# Fitting a minibinder to a membrane phosphatase

The surface covered by this binder spans several helices of a bacterial membrane-associated phospholipid phosphatase, along with strands and loops near the enzyme's C-terminus. The binder is a helical protein of 75 residues.

Target sequence: MKKFAISVVILLGMSSFVYAKSTTESIGDILAVALPIGAYGTSLYLSDKNGQMQFYKSYGTTMGATYILKYTVREKRPDSNNRDSFPSGHTSSAFAGASFIDKRYGLKYAILPYLAAIYTGYSRVHANRHHPIDVYAGAAIGILSSWYFVTPYKNLQVTPIVSSDFKGLSLNYKW

Starting binder: SEELEKEFFELLEKEVKKAVEEAKKKGASEEELELAVRFGAIKASLEFLAREPDNDEEAAERMAIVVKYFLQFED

Predicted starting complex, target first:
Amino acid sequence: MKKFAISVVILLGMSSFVYAKSTTESIGDILAVALPIGAYGTSLYLSDKNGQMQFYKSYGTTMGATYILKYTVREKRPDSNNRDSFPSGHTSSAFAGASFIDKRYGLKYAILPYLAAIYTGYSRVHANRHHPIDVYAGAAIGILSSWYFVTPYKNLQVTPIVSSDFKGLSLNYKW
Amino acid sequence: SEELEKEFFELLEKEVKKAVEEAKKKGASEEELELAVRFGAIKASLEFLAREPDNDEEAAERMAIVVKYFLQFED
């Protein structure tokens, strides 16, 4: 896992270093599709039938809500006169995939998916396709859908991401 | 750089606190509080990366800071 995580860091760093907007945008486009496919593929590999159904419900709700909001809110994109800016579909798709893995299979398996989803969101703002709020909303929709429809696999517990004095908002626990 | 790490952790604290407080107002369960923390951390990360860097080296450093933060939860 650490070797794979290091490889992902090197790849993301190299893409930022090597080339500008078009490379970053292309990687974001790929990840927006790869994350939900990978999440569903994980449930297939594990023969997790309940997880497969939960994924259909959460991902379908994510994309349905994204689509409805795009055509009811009609926010103008920063780079064109298109009025489908809010929320970001790339971001909602990516986070629906990553958060499914988090909720169903555990946070440790979702670390790299989350980093990939963050990169997808970043790529939208970097490419000037979306305002930052579109990306935040997309992430929220994907994550909320997973928390609503997806239950932990077998007896897994939801893992805290912040320290035991979380109520005091200390961030020194795991850094 | 220490300055960029401080910037990230200030954002992280701000967004996690905001998300948790909003969730508590709605009577969030323990599981829903973990959702709020995840969203706050992710939003802080996206906001930190959305800030215009001075150069490609700073852009890479910003990404590395976010990656370093999330990697601590892998184990």

Every structure and effect described here comes from a computed prediction of the interface, not from a measurement. Each mutant is made from, and compared with, the best design so far, called the parent. Replacements are always in the binder, and target residues are marked as such.

## 1. L33K/R38N/I42L/I65M

Problem: How does the starting design respond to L33K/R38N/I42L/I65M?

Solution: The predicted effect is strongly negative, with no reliable placement of the binder. In the parent, R38 forms a salt bridge with target D102 and hydrogen-bonds to the backbone of target T159, while I42 rests on target F95 and Y114. L33 and I65 make no lasting contact. Short, neutral asparagine cannot keep the salt bridge, a plausible but unisolated cause.

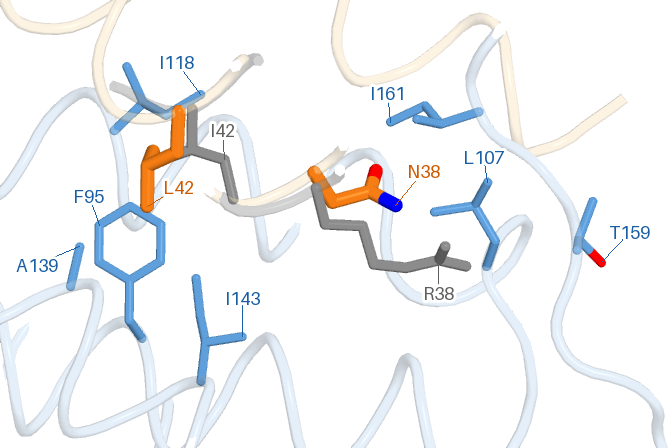
R38N/I42L is overlaid on the parent's pose near target F95, I143 and T159, with old side chains gray, new ones orange and target residues blue. Throughout, dashed lines are the polar contacts of just the one model drawn; a bond that most other predictions lack is treated as absent in the text.

## 2. L35K

Problem: What does L35K do in the second helix?

Solution: It is predicted to be highly deleterious. L35 lies against target I143 and W147, whereas the mutant finds no convincing binding mode. Burying a charge against these hydrophobic side chains is probably costly.

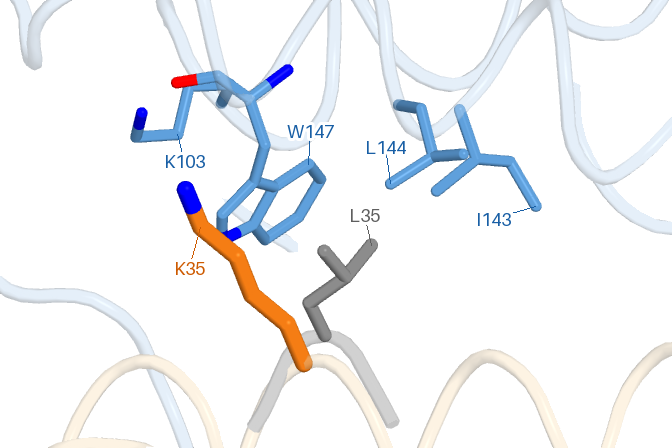
L35K is overlaid on the parent's pose beside target I143, L144 and W147.

## 3. L33K/I42L/L46F/L71Y

Problem: Where does L33K/I42L/L46F/L71Y stand against the parent?

Solution: It comes out far behind in the prediction, and its placement is uncertain. L46 normally nestles among target I118, G121, V135 and Y136, where a rigid ring may fit poorly. However, I42 also changes, as does L71, which grazes target L115, so no single replacement can be blamed.

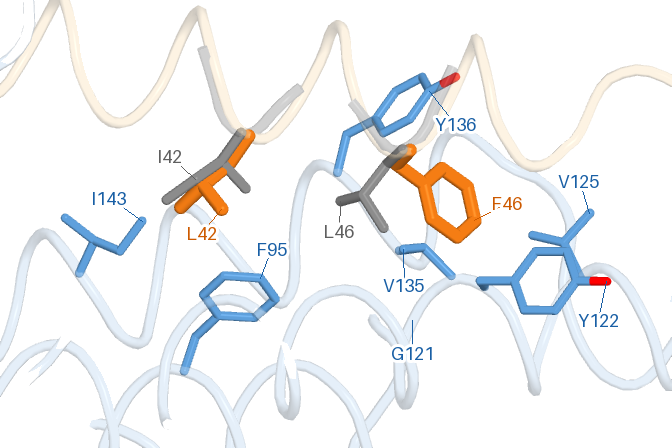
L46F/I42L is overlaid on the parent's pose among target F95, G121, V135 and Y136.

## 4. F73N

Problem: What follows from F73N in the third helix?

Solution: The mutant is expected to be a much weaker binder. F73 covers target L107, I111 and I161, and with asparagine no dependable pose remains. A small polar amide seems a poor partner for this aliphatic patch.

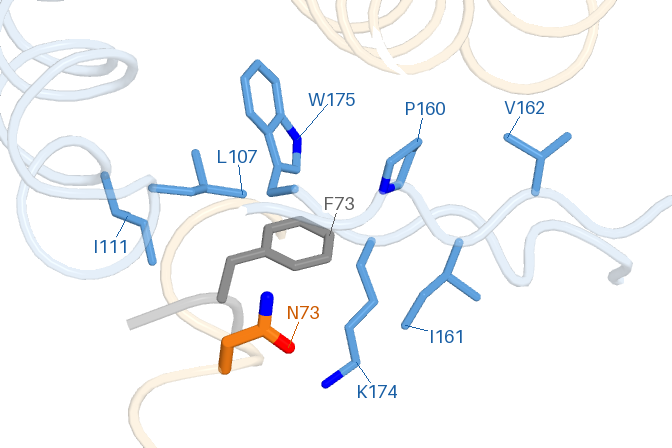
F73N is shown with target L107, I111 and I161.

## 5. R38L/E47W

Problem: How does R38L/E47W, exchanging two charges for hydrophobic groups, fare?

Solution: It is predicted to be severely damaging, leaving the binding mode unresolved. Leucine cannot pair with target D102 as R38 does, and tryptophan adds bulk where E47 meets target Y136. Either could be responsible.

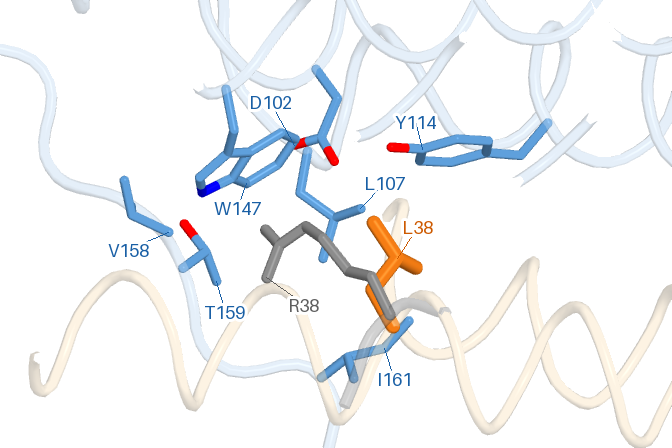
R38L is overlaid on the parent's pose near target D102, W147 and T159.

## 6. K68M/F70L

Problem: What is the effect of K68M/F70L?

Solution: The predicted effect is large and negative, with no trustworthy pose. In the parent, K68 leans on target W175, and F70 on target L115, I118 and I161. Leucine may fill the ring's space incompletely, though the lysine's loss may also matter.

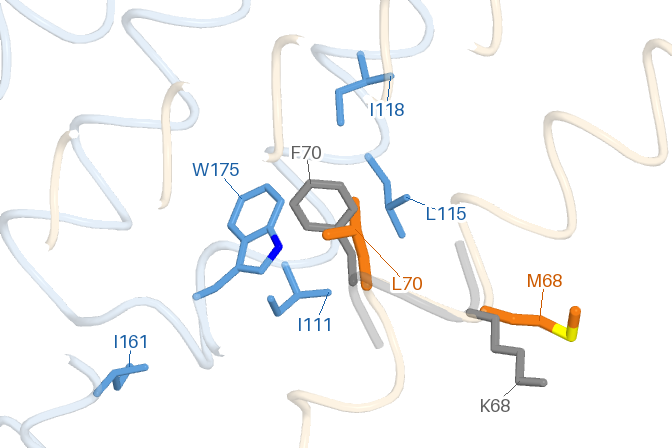
F70L/K68M appears with target L115, I118, I161 and W175.

## 7. V16E/E47K/K68H/E74M

Problem: What happens when V16E/E47K/K68H/E74M redistributes charge across the helices?

Solution: The mutant falls far behind in the prediction and cannot be placed reliably. The parent's E47 and K68 touch target Y136 and W175 respectively, while V16 only brushes target F166 and L169, and E74 target K108 and I111. These contacts single out no cause.

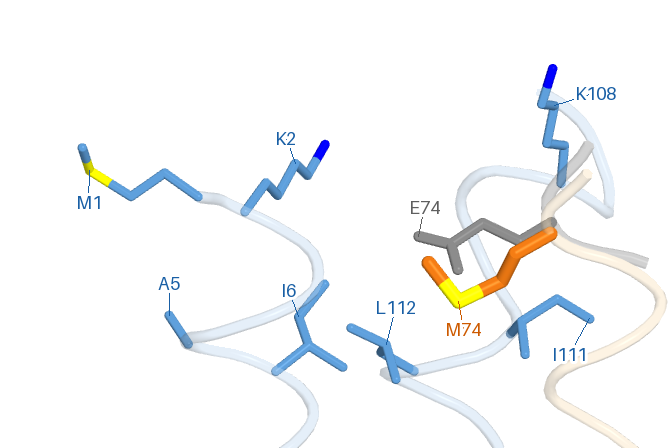
E74M is drawn with target K108, I111 and L112.

## 8. K68N

Problem: What does K68N do on its own?

Solution: It is predicted to be deleterious. Unlike lysine, N68 makes no lasting contact with target W175, perhaps because it is too short to lie along the ring. Elsewhere, S45 leaves target I118 and F73 leaves target I111, although E13 gains target L171.

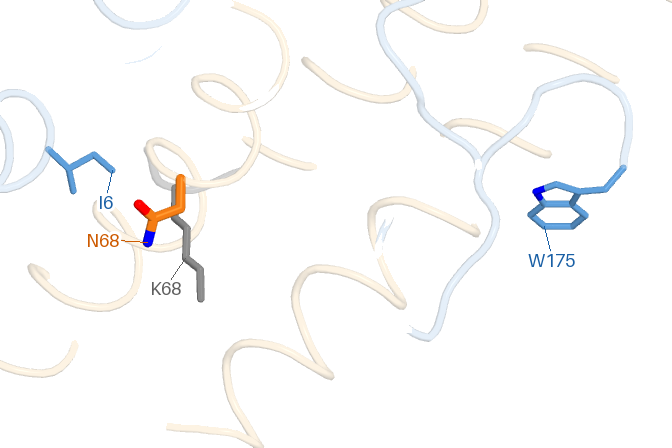
K68N is shown with target I6 and W175.

## 9. F9Y/E34Q

Problem: How does F9Y/E34Q compare with the parent?

Solution: It is predicted to be beneficial and becomes the new parent. The pose shifts, and Y9 meets target F166, K167 and L169, whereas F9 had no steady partner. E34 lay against target V158 and P160; Q34 keeps the former and hydrogen-bonds to its backbone. An amide can donate a hydrogen bond that a carboxylate cannot, which may help, but either replacement could supply the gain.

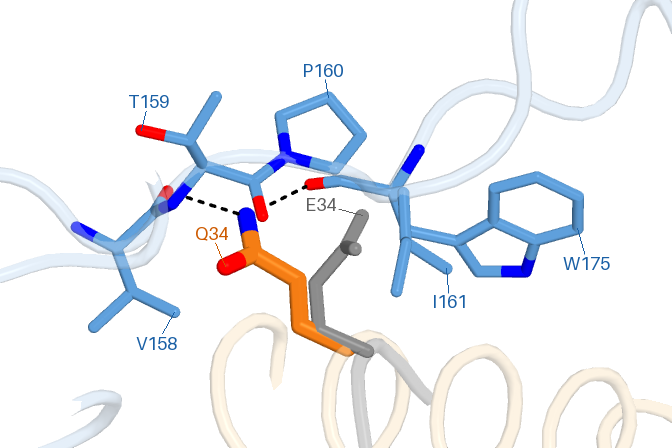
E34Q appears beside target V158, T159 and P160.

## 10. I42V

Problem: Does removing one carbon through I42V matter?

Solution: It is predicted to be neutral, and the parent stays. V42 keeps target F95 but loses target Y114, while L35 picks up target L144. The lost contact may be minor or compensated.

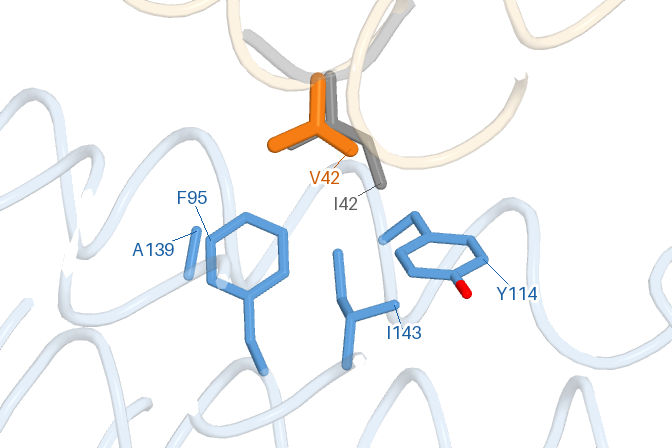
I42V is shown with target F95 and Y114.

## 11. Q34S/K43Y

Problem: What comes of Q34S/K43Y?

Solution: The pair is predicted to be very damaging, with no credible pose. Serine may be too short to reach the backbone of target V158 as Q34 does, or tyrosine may crowd target Y136, where K43 rests.

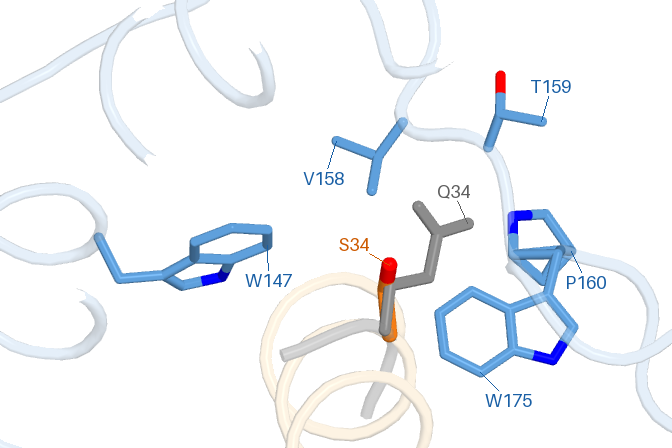
Q34S is drawn with target W147, V158 and T159.

## 12. Q34E/V37I/L46M/E74F

Problem: How does the parent take Q34E/V37I/L46M/E74F?

Solution: The predicted effect is strongly negative. In a shifted pose, M46 keeps leucine's neighbors, I37 adds target I161, and F74 adds target K2 and I6. However, E34 lacks the hydrogen bond to target V158, and binder M63 loses target Y122. These losses may outweigh the additions: new contacts need not mean a better fit.

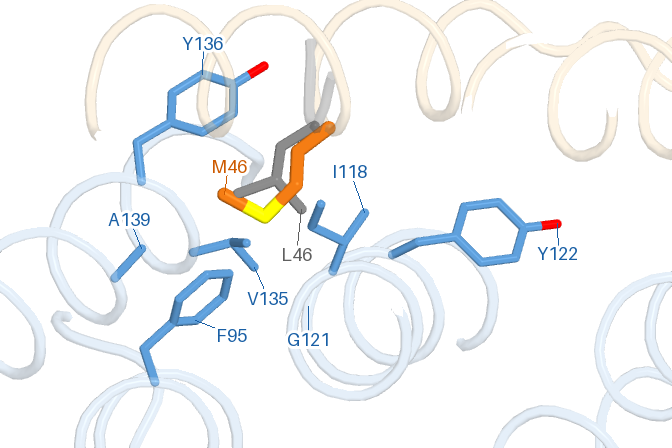
L46M sits among target F95, I118, V135 and Y136.

## 13. L35A

Problem: What does shortening a side chain through L35A do?

Solution: The mutant is expected to be a much stronger binder, and L35A joins F9Y/E34Q in the parent. A35 gives up target I143 but stays on target W147, which Q34 now reaches too. A methyl group probably lets the helix settle against that ring without leucine's bulk or lysine's charge.

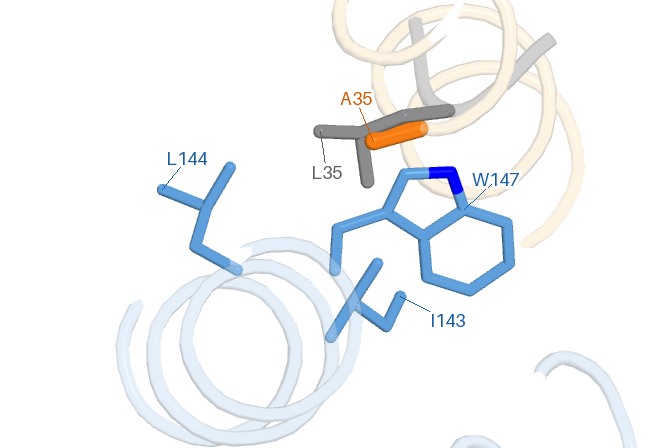
L35A is shown beside target I143, L144 and W147.

## 14. E13P/F70A

Problem: Which way does E13P/F70A move the prediction?

Solution: It is predicted to be highly deleterious. A70 retains target L115 but loses target I118, possibly leaving a gap. P13 touches target L169, whereas E13 skimmed target L171, but proline may also distort the first helix.

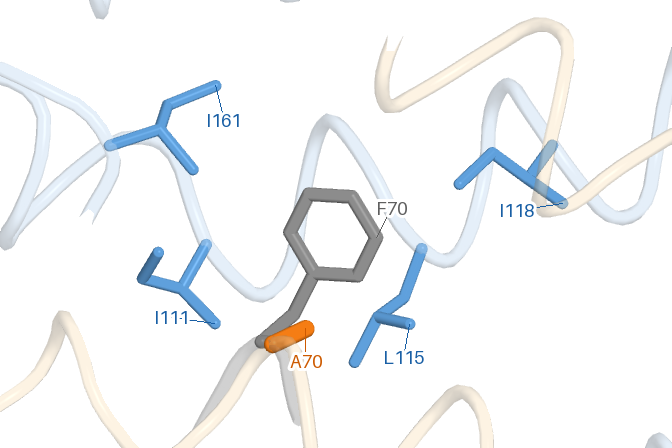
F70A appears with target I111, L115 and I118.

## 15. L12Y/M63V/V67W/F70W

Problem: What results from L12Y/M63V/V67W/F70W?

Solution: The mutant comes out behind in the prediction. The pose shifts, W70 adds target Y114, W67 trades target V9 for target I10, and Y12 grazes target I161. Binder position 63 leaves target Y119 and Y122 for target F17. Losing those tyrosines, or accommodating the tryptophans, may explain the decline.

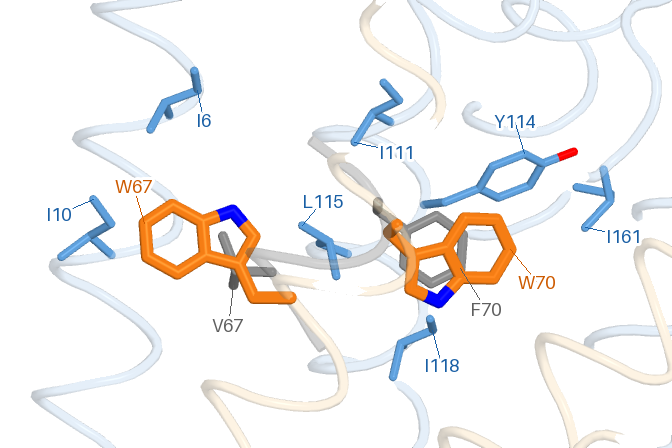
F70W/V67W is drawn with target I10, Y114, L115 and I118.

## 16. F39Y/I42Q/S45Q/Y69A

Problem: How does F39Y/I42Q/S45Q/Y69A fare?

Solution: Its predicted effect is sharply negative. The binder adopts a different pose, with Q42 hydrogen-bonding to the backbone of target G60 and G64, and Q45 to target Y67. Y39 loses phenylalanine's hold on target Y136 and A140, and A69 has no steady partner. The more polar face probably suits the original hydrophobic site poorly.

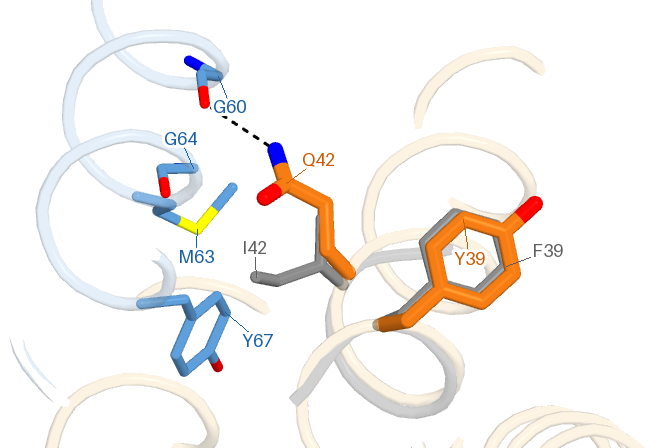
I42Q/F39Y is shown with target G60, M63, G64 and Y67, with the parent overlaid on the mutant's pose.

## 17. E30D/A50F/M63F/F73L

Problem: What does E30D/A50F/M63F/F73L do?

Solution: It is predicted to be advantageous, and all four replacements are kept. A50 had no lasting contact, but F50 reaches target G121, Y122, V125, P132, V135 and Y136. F63 stays on target Y119 and Y122. In the shifted pose, L73 keeps target I111 and exchanges target L107 and I161 for target W175, while D30 remains without a partner. The surface newly covered by F50 is an appealing explanation, though no mutant isolates it.

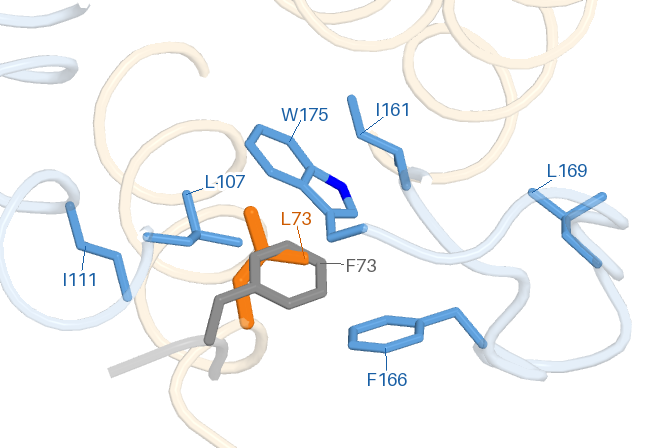
F73L appears with target L107, I111, I161 and W175.

## What the predictions favor

The best design overall carries F9Y/E30D/E34Q/L35A/A50F/M63F/F73L and comes out far ahead of the start in the prediction, with a confidently modelled interface.

Final binder: SEELEKEFYELLEKEVKKAVEEAKKKGASDEELQAAVRFGAIKASLEFLFREPDNDEEAAERFAIVVKYFLQLED

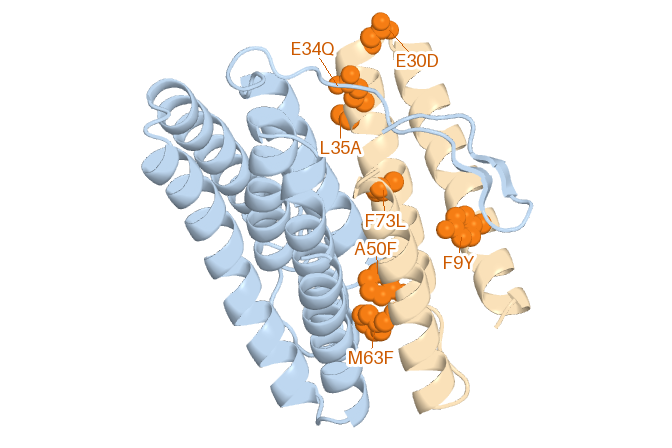
The final complex shows the target in pale blue and the binder in pale orange, with side chains that differ from the start as orange spheres.

The predictions favor a broad hydrophobic face on the binder's second and third helices. F39, I42, L46, F50, F63 and F70 cover the target helices around F95, I118, Y122 and Y136, while Y9, L12, V16 and V20 meet the target's C-terminal region. Binder position 35 does best small and nonpolar, position 42 accepts isoleucine or valine, and position 73 appears to need a hydrophobic group such as phenylalanine or leucine.

Polar groups seem to belong where they have partners: R38 pairs with target D102, and E31 with target K103. Glutamine is retained at binder position 34, although its backbone hydrogen bond is absent from the final model.

The clearest things to avoid are lysine at binder position 35 and asparagine at 68 or 73. Combined mutants also argue, less directly, against replacing R38, shrinking F70 or making the middle of the second helix more polar.